The target is the glutathione-dependent formaldehyde-activating enzyme from Roseovarius.

Target sequence: MIKGACLCGAVAFRLEGKARDILGCHCGQCRKQSGFYWAATSVADEGLVMERDDGLAWFQSSQMARRGFCKICGSGLFWKPEDAPRTVVAAASLEPGHGLKMTAHVFLEDKGDYYEIGDGLPQFARFSGGENA

Starting antibody Fv, numbered sequentially along each chain: VH: DVQLQESGPSLVKPSQTLSLTCSVTGDSVTKNYWSWIRKFPGNRLEYMGYVSPSGNAYYNPSLKSRISITRDTSKNQYYLDLNSVTTEDTATYYCANRGGQYWGQGTLVTVSA VL: DIVLTQSPATLSVTPGNSVSLSCRASQSIDDNLHWYQQKSHESPRLLIKFIKMLLSGIPSRFSGSGSGTDFTLSINSVETEDFGMYFCQQRWDHPTTFGGGTKLEIK

Modelled complex:
């Protein structure tokens, strides 16, 4: 069981079921919301269990997806594609010791010009050959 | 605390539209994924589709040309419309949240002339 | 569509004996396999989520196991209240699907 929270604690949750390997997403929305690229895992929608949602707010970031964040401290926490039964969860929001590792970078076609990637992990222009969610 | 209740006709004629309502109490229709499931004679369950918290709907491909799932947030209700029914649509229809924690009692809909 | 095949279709058991119900997926669904019970004239009741996580209020005689494509629901020392239909469900991919069910009946 993996637990997570926003910076201020007003949004707290646990992950039930399997969480996938972490992916680094370099798309424009992920960069704008996070300030960098955004490293995240995913779980089945019903595997994201809210323990506290006082600060949870959602932004409809496209017709087919929304982004969850804390309205109090601003932490970007979730990306929810409406066409898949999974929710993407910010790796940085997870409590230490979860055991998940980043294994690839995706959406490199939209990479920012302010950083380089030097970790040797596979890099994909749009997708890792599987699902981002 | 969360309760779901189906309502609608128990008899529908072939070629008509089957229309059902699910009334939700104890939770907001905007805060969960709300589904329709049906059970045919012979105990086969079919997941028909859902409406998401944002109002988007997803349908089983086997039904996609005939099905519509919508909601009314002011009434805290969501709806099933199934067009062009045949006798093979005779089933008990359930509303439920997608995670399966809450179910309505079910309503039998018979399609016959 | 991901097909879930349940076996046997019917399982007759004397109360007090233990049983196992099988669910097989047509492709890997990781741990996204859930179990429901449905008694006559009742709505389905979620027993187990993610293979082996019992919901609150479900007796400890129920347990789940398996991985990937092969899953089992076990009932240790069946009680008279346990008779009815049992369905597995996956939500790994759209569309969500159920197995064909196993009827647990008194021998």
């Amino acid at each position: 069981m993996i637990k997570g929270a926003c910076l201020c604690g007003a949004v707290a949750f646990r992950l039930e079921g399997k969480a996938r390997d972490i992916l680094g997403c370099h798309c424009g929305q992920c960069r704008k919301q996070s300030g960098f690229y955004w490293a995240a895992t995913s779980v089945a929608d019903e595997g994201l269990v809210m323990e506290r949602d006082d600060g949870l707010a959602w932004f409809q970031s496209s017709q087919m997806a929304r982004r969850g964040f804390c309205k109090i401290c601003g932490s970007g926490l979730f990306w929810k594609p409406e066409d898949a039964p999974r929710t993407v969860v910010a790796a940085a929001s997870l409590e230490p010791g979860h055991g998940l590792k980043m294994t690839a970078h995706v959406f490199l076609e939209d990479k920012g010009d302010y950083y380089e990637i030097g970790d040797g992990l596979p890099q994909f222009a749009r997708f890792s050959g599987g699902e981002n969610a | 605390d969360v309760q779901l209740q189906e309502s609608g006709p128990s008899l529908v004629k072939p070629s008509q539209t089957l229309s059902l309502t699910c009334s939700v109490t104890g939770d907001s229709v905007t805060k969960n994924y709300w589904s329709w499931i049906r059970k045919f004679p012979g105990n086969r369950l079919e997941y028909m589709g859902y409406v998401s918290p944002s109002g988007n709907a997803y349908y089983n491909p086997s039904l996609k040309s005939r099905i519509s799932i919508t909601r009314d947030t002011s009434k805290n209700q969501y709806y099933l419309d199934l067009n062009s029914v045949t006798t093979e649509d005779t089933a008990t229809y359930y509303c439920a949240n997608r995670g399966g924690q809450y179910w309505g009692q079910g309503t039998l809909v018979t399609v016959s002339a | 569509d991901i097909v879930l095949t349940q076996s046997p279709a019917t399982l007759s058991v004397t109360p007090g004996n233990s049983v196992s119900l099988s669910c097989r997926a047509s492709q890997s669904i990781d741990d996204n396999l859930h179990w429901y019970q449905q008694k006559s004239h009742e709505s389905p009741r979620l027993l187990i989520k993610f293979i082996k996580m019992l919901l609150s209020g479900i007796p400890s005689r129920f347990s789940g196991s398996g991985s990937g494509t092969d899953f089992t629901l076990s009932i240790n020392s069946v009680e008279t209240e346990d008779f009815g239909m049992y369905f597995c469900q996956q939500r790994w991919d759209h569309p969500t699907t159920f197995g064909g069910g196993t009827k647990l009946e008194i021998k």

All structures and binding outcomes here are computed, not measured.

The first mutant changes light Asp31 to Leu. The aspartate, in CDR-L1, rests against the target's Gly17 and Lys18 and hydrogen bonds to the Lys18 backbone. The mutant is a much poorer predicted binder, with no reliable placement on the target. Leucine's side chain cannot make that hydrogen bond, which may be the cause.

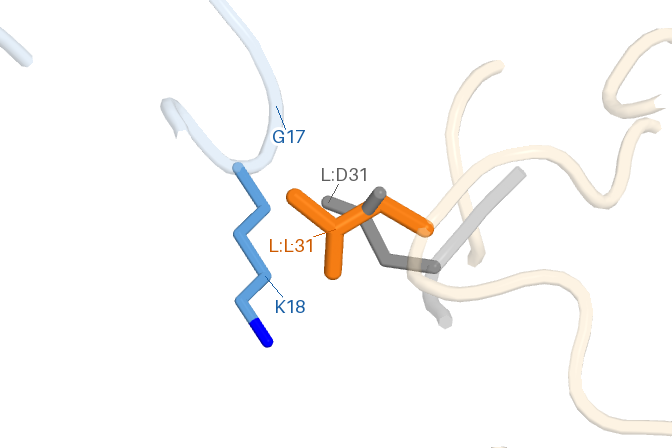
Light Asp31 to Leu, overlaid on the earlier pose, with the old side chain gray, the new one orange and target Gly17 and Lys18 blue. Only one of the repeated predictions is pictured each time, with dashes for its possible hydrogen bonds; the description keeps to bonds found in a majority of the models.

Next, light Met53 to Asn alters a CDR-L2 residue lying against target Glu16. This gives a far poorer predicted binder whose position is uncertain. A short, polar amide probably cannot replace methionine's nonpolar contact.

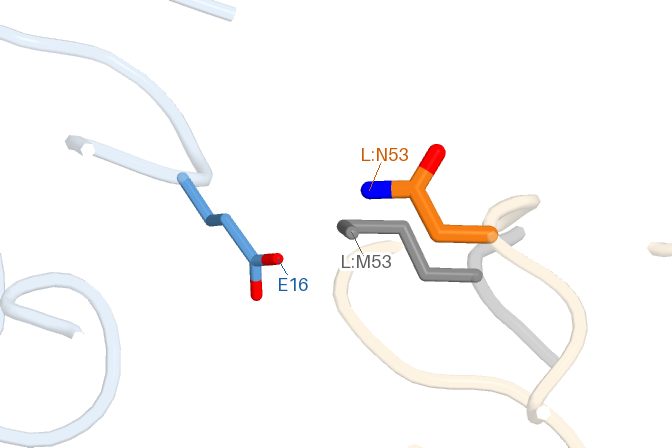
Light Met53 to Asn, beside target Glu16.

Heavy Pro53 to Thr, light Lys49 to Tyr and light Phe50 to Asn come together. On the target, the proline grazes Arg66, the lysine forms a salt bridge with Glu16, and the phenylalanine covers Glu16, Gly17, Ala44, Glu46 and Gly47. The combination is a much poorer predicted binder, without a dependable pose. Losing the charge pair or the broad ring could each explain it.

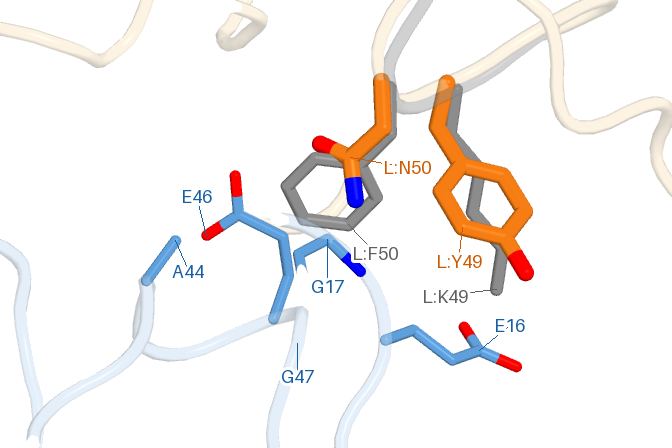
Light Phe50 to Asn and Lys49 to Tyr, overlaid on the earlier pose, with target Glu16, Gly17, Ala44, Glu46 and Gly47.

Another mutant combines light Asp30 to Asn, Asp93 to Glu and His94 to Pro. Asp30 forms a salt bridge with target Lys18, while Asp93 brushes target Pro85 and His94 sits against it. The result is a far poorer predicted binder with no clear docking. Neutralizing Asp30 or stiffening CDR-L3 with proline might be responsible.

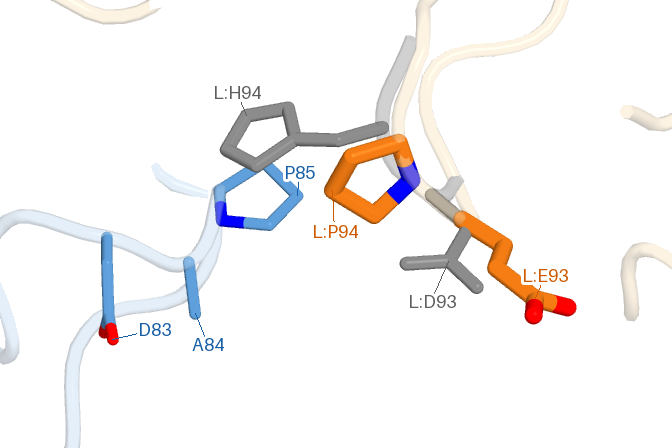
Light His94 to Pro and Asp93 to Glu, near target Asp83, Ala84 and Pro85.

Light Asp31 to Gln revisits the residue that bonds to the target's Lys18 backbone. It makes a much poorer predicted binder, and no trustworthy complex emerges. Glutamine can hydrogen bond but is longer and neutral, so polarity alone seems insufficient.

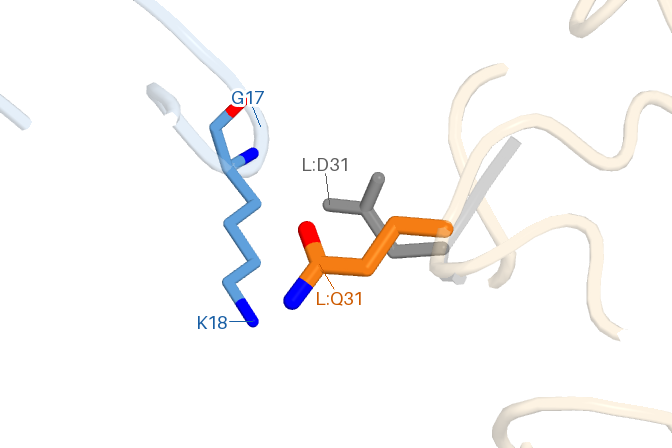
Light Asp31 to Gln, beside target Gly17 and Lys18.

Light His94 to Val changes only the CDR-L3 residue resting on target Pro85. This is a poorer predicted binder. Valine merely skims target Asp83 and Pro85, and heavy Arg98 loses its packing against target Asp45. The shorter side chain probably lacks reach.

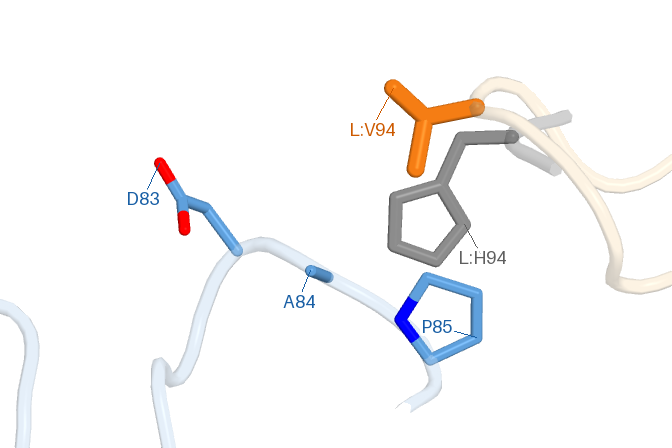
Light His94 to Val, near target Asp83, Ala84 and Pro85.

Light Asp31 to His puts a ring where the aspartate meets target Gly17 and Lys18. The mutant is a far poorer predicted binder and cannot be placed reliably. Together, leucine, glutamine and histidine suggest that this spot beside a lysine calls for a small, negatively charged hydrogen bond acceptor.

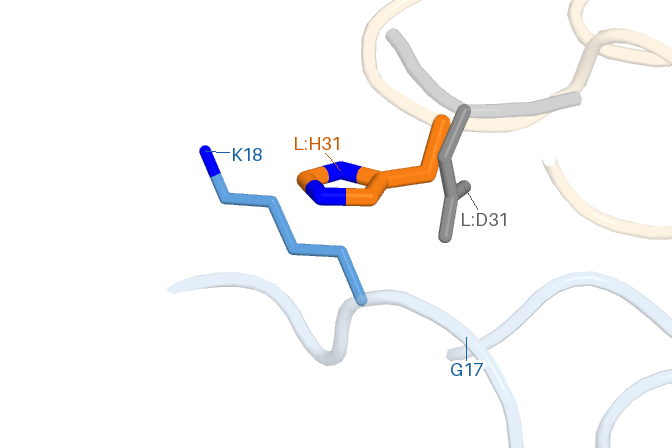
Light Asp31 to His, beside target Gly17 and Lys18.

Still on the starting design, heavy Tyr58 to Ile replaces a CDR-H2 ring that leans on target Asp83. This is a much better predicted binder and becomes the best design so far. Isoleucine only brushes target Met64 and Glu82. Elsewhere, heavy Tyr33 gains contact with target Asp45, and light Arg91 stops packing against target Glu46. Removing the ring may let the interface settle differently, but the contacts do not explain so large a gain.

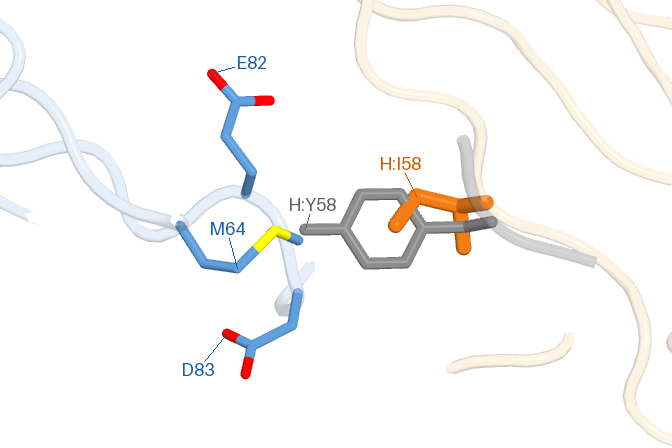
Heavy Tyr58 to Ile, with target Met64, Glu82 and Asp83.

With heavy Ile58 kept, light Asn32 to Val changes a residue that hardly reaches target Ala44. A better predicted binder results, and the valine is carried forward. It sits against Ala44, a nonpolar pairing that plausibly suits alanine's methyl group. Heavy Tyr33, Tyr50 and Ser52 also gain contacts with target Glu82, while some heavy chain packing against target Asp45 and Arg66 is lost.

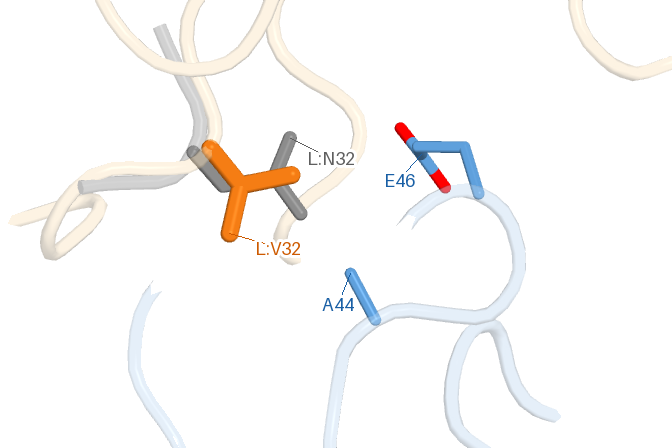
Light Asn32 to Val, near target Ala44 and Glu46.

Light Ile51 to Thr alters a residue with no lasting target contact. It is a poorer predicted binder than the best design so far. Threonine makes no steady contact either, and heavy Tyr33 loses its packing against target Glu82. Any effect is presumably indirect, perhaps through the shape of CDR-L2.

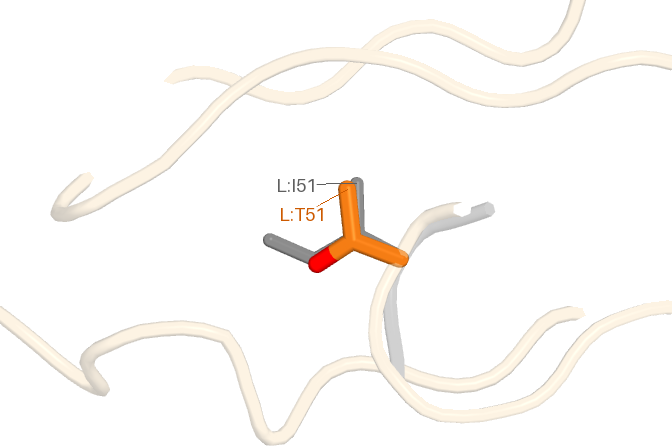
Light Ile51 to Thr, with no target residue close enough to show.

Light Phe50 to Tyr adds a hydroxyl to the ring spanning target Glu16, Gly17, Ala44, Glu46 and Gly47. That yields a much poorer predicted binder with an unresolved pose. There may be no room for the hydroxyl, or no partner for it once buried.

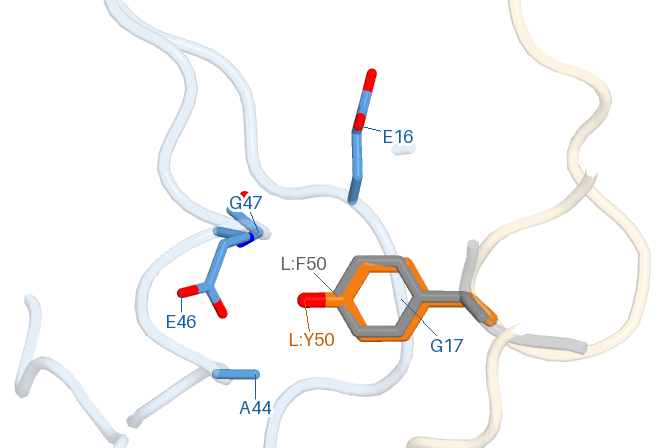
Light Phe50 to Tyr, among target Glu16, Gly17, Ala44, Glu46 and Gly47.

Light Met53 to Ile returns to the side chain lying on target Glu16. The mutant is a comparable predicted binder, so methionine stays. Isoleucine keeps the contact, and heavy Arg98 regains packing against target Asp45. Given the asparagine result, hydrophobic character seems to matter more here than exact shape.

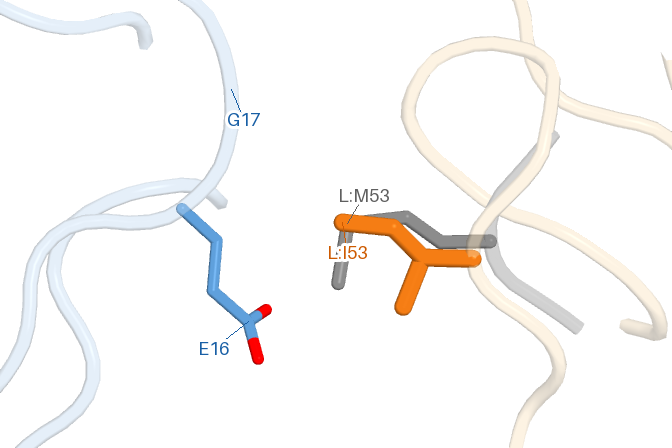
Light Met53 to Ile, beside target Glu16 and Gly17.

The next mutant joins heavy Tyr33 to Asn, heavy Asn56 to Leu and light Phe50 to Leu. Tyr33 lies against target Lys80 and Glu82. Asn56 touches target Met64 and hydrogen bonds to Glu82 and the Gln63 backbone, while Phe50 covers its patch around target Gly17 and Gly47. This is a far poorer predicted binder. Heavy Asn33 has no stable contact, heavy Leu56 touches Met64 and Glu82 without hydrogen bonding, and light Leu50 reaches only target Glu46. Any of these losses could contribute.

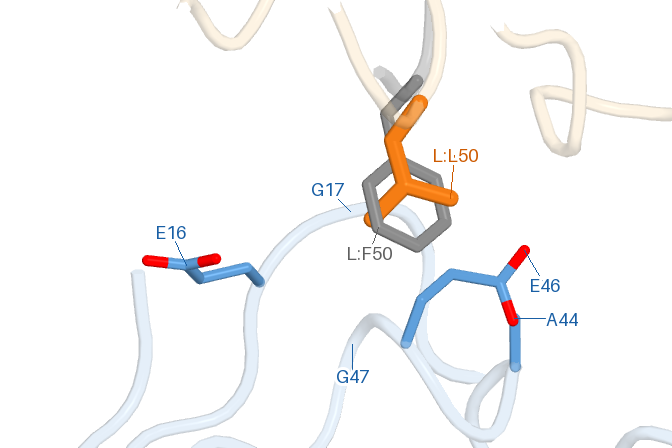
Light Phe50 to Leu, among target Glu16, Gly17, Ala44, Glu46 and Gly47.

Heavy Gly99 to Ile arrives with light Arg91 to Ala and light His94 to Leu. The glycine has no steady contact, the arginine forms a salt bridge with target Glu46, and the histidine now rests on target Ala84 and Pro85. The mutant is a better predicted binder, and all three mutations join the best design so far. Heavy Ile99 presses against target Asp45 and Glu46, light Ala91 only grazes Glu46 and Pro85, and light Leu94 keeps histidine's contacts. Glu46 loses a hydrogen bond from light His34, but its backbone gains one from light Lys49. New packing may outweigh the lost salt bridge, though no single mutation can be credited.

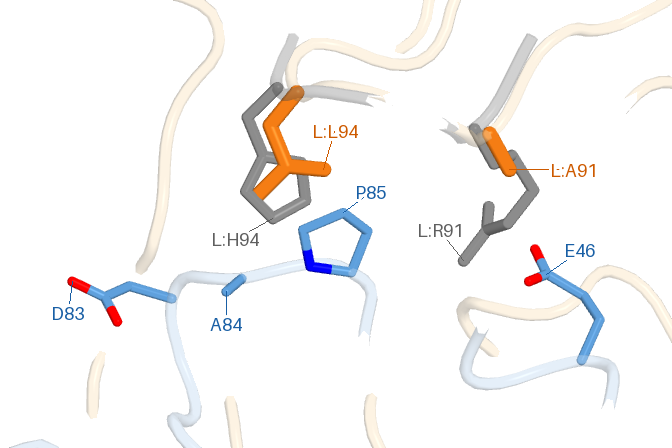
Light His94 to Leu and Arg91 to Ala, with target Glu46, Asp83, Ala84 and Pro85.

Light Asp30 to Tyr, Lys49 to Asn and Leu94 to Thr are then combined. Asp30 pairs with target Lys18, Lys49 with target Glu16 and the Glu46 backbone, and Leu94 covers target Ala84 and Pro85. The outcome is a much poorer predicted binder. Tyr30 finds no steady partner, Asn49 scarcely reaches Glu46, and Thr94 keeps only Pro85. The lost salt bridges are a plausible cause, but their effect is not isolated.

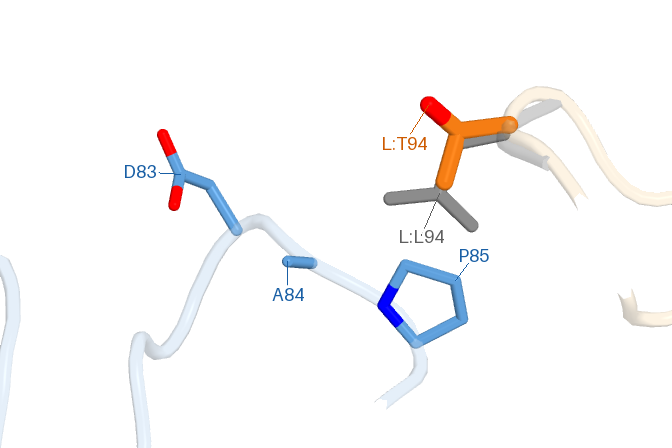
Light Leu94 to Thr, near target Asp83, Ala84 and Pro85.

Light Phe50 to Asp puts a carboxylate in place of the ring on the patch containing target Glu16 and Glu46. It is a far poorer predicted binder, with no convincing bound arrangement. Charge repulsion probably compounds the loss of a close fit that tyrosine also seems unable to match.

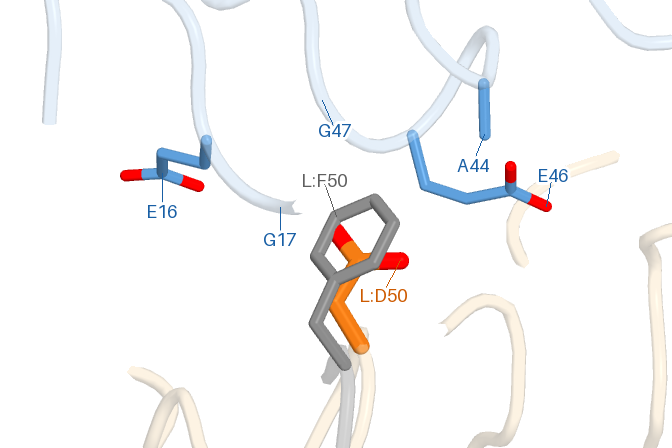
Light Phe50 to Asp, overlaid on the earlier pose, with target Glu16, Gly17, Ala44, Glu46 and Gly47.

The best design overall carries heavy Tyr58 to Ile and Gly99 to Ile, plus light Asn32 to Val, Arg91 to Ala and His94 to Leu. It is a much better predicted binder than the start, with a confidently modelled interface.

Final design: VH: DVQLQESGPSLVKPSQTLSLTCSVTGDSVTKNYWSWIRKFPGNRLEYMGYVSPSGNAIYNPSLKSRISITRDTSKNQYYLDLNSVTTEDTATYYCANRIGQYWGQGTLVTVSA VL: DIVLTQSPATLSVTPGNSVSLSCRASQSIDDVLHWYQQKSHESPRLLIKFIKMLLSGIPSRFSGSGSGTDFTLSINSVETEDFGMYFCQQAWDLPTTFGGGTKLEIK

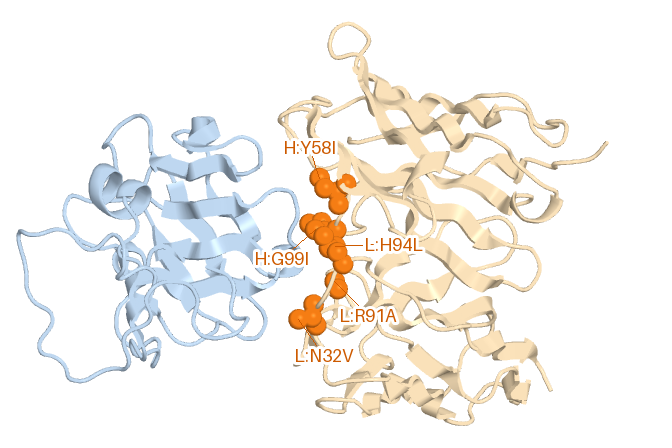
The final complex, with the target pale blue, the binder pale orange and side chains that differ from the start as orange spheres.

On the light chain, the predictions favor matched charges around a hydrophobic center: Asp30 and Asp31 beside target Lys18, Lys49 opposite target Glu16, phenylalanine at 50, and methionine or isoleucine at 53. Valine at light 32 suits target Ala44, and light 94 appears to need the reach of histidine or leucine to cover target Ala84 and Pro85.

On the heavy chain, they favor isoleucine over tyrosine at 58. The best design also surrounds target Glu82 with heavy Tyr33 and hydrogen bonds from heavy Tyr50, Ser52, Ser54 and Asn56, while heavy Arg98 and Ile99 meet the acidic stretch at target Asp45 and Glu46. The predictions argue against replacing light Asp31 or Phe50, putting small polar residues at light 51 or 53, and combining mutations that remove the salt bridges to target Glu16 or Lys18.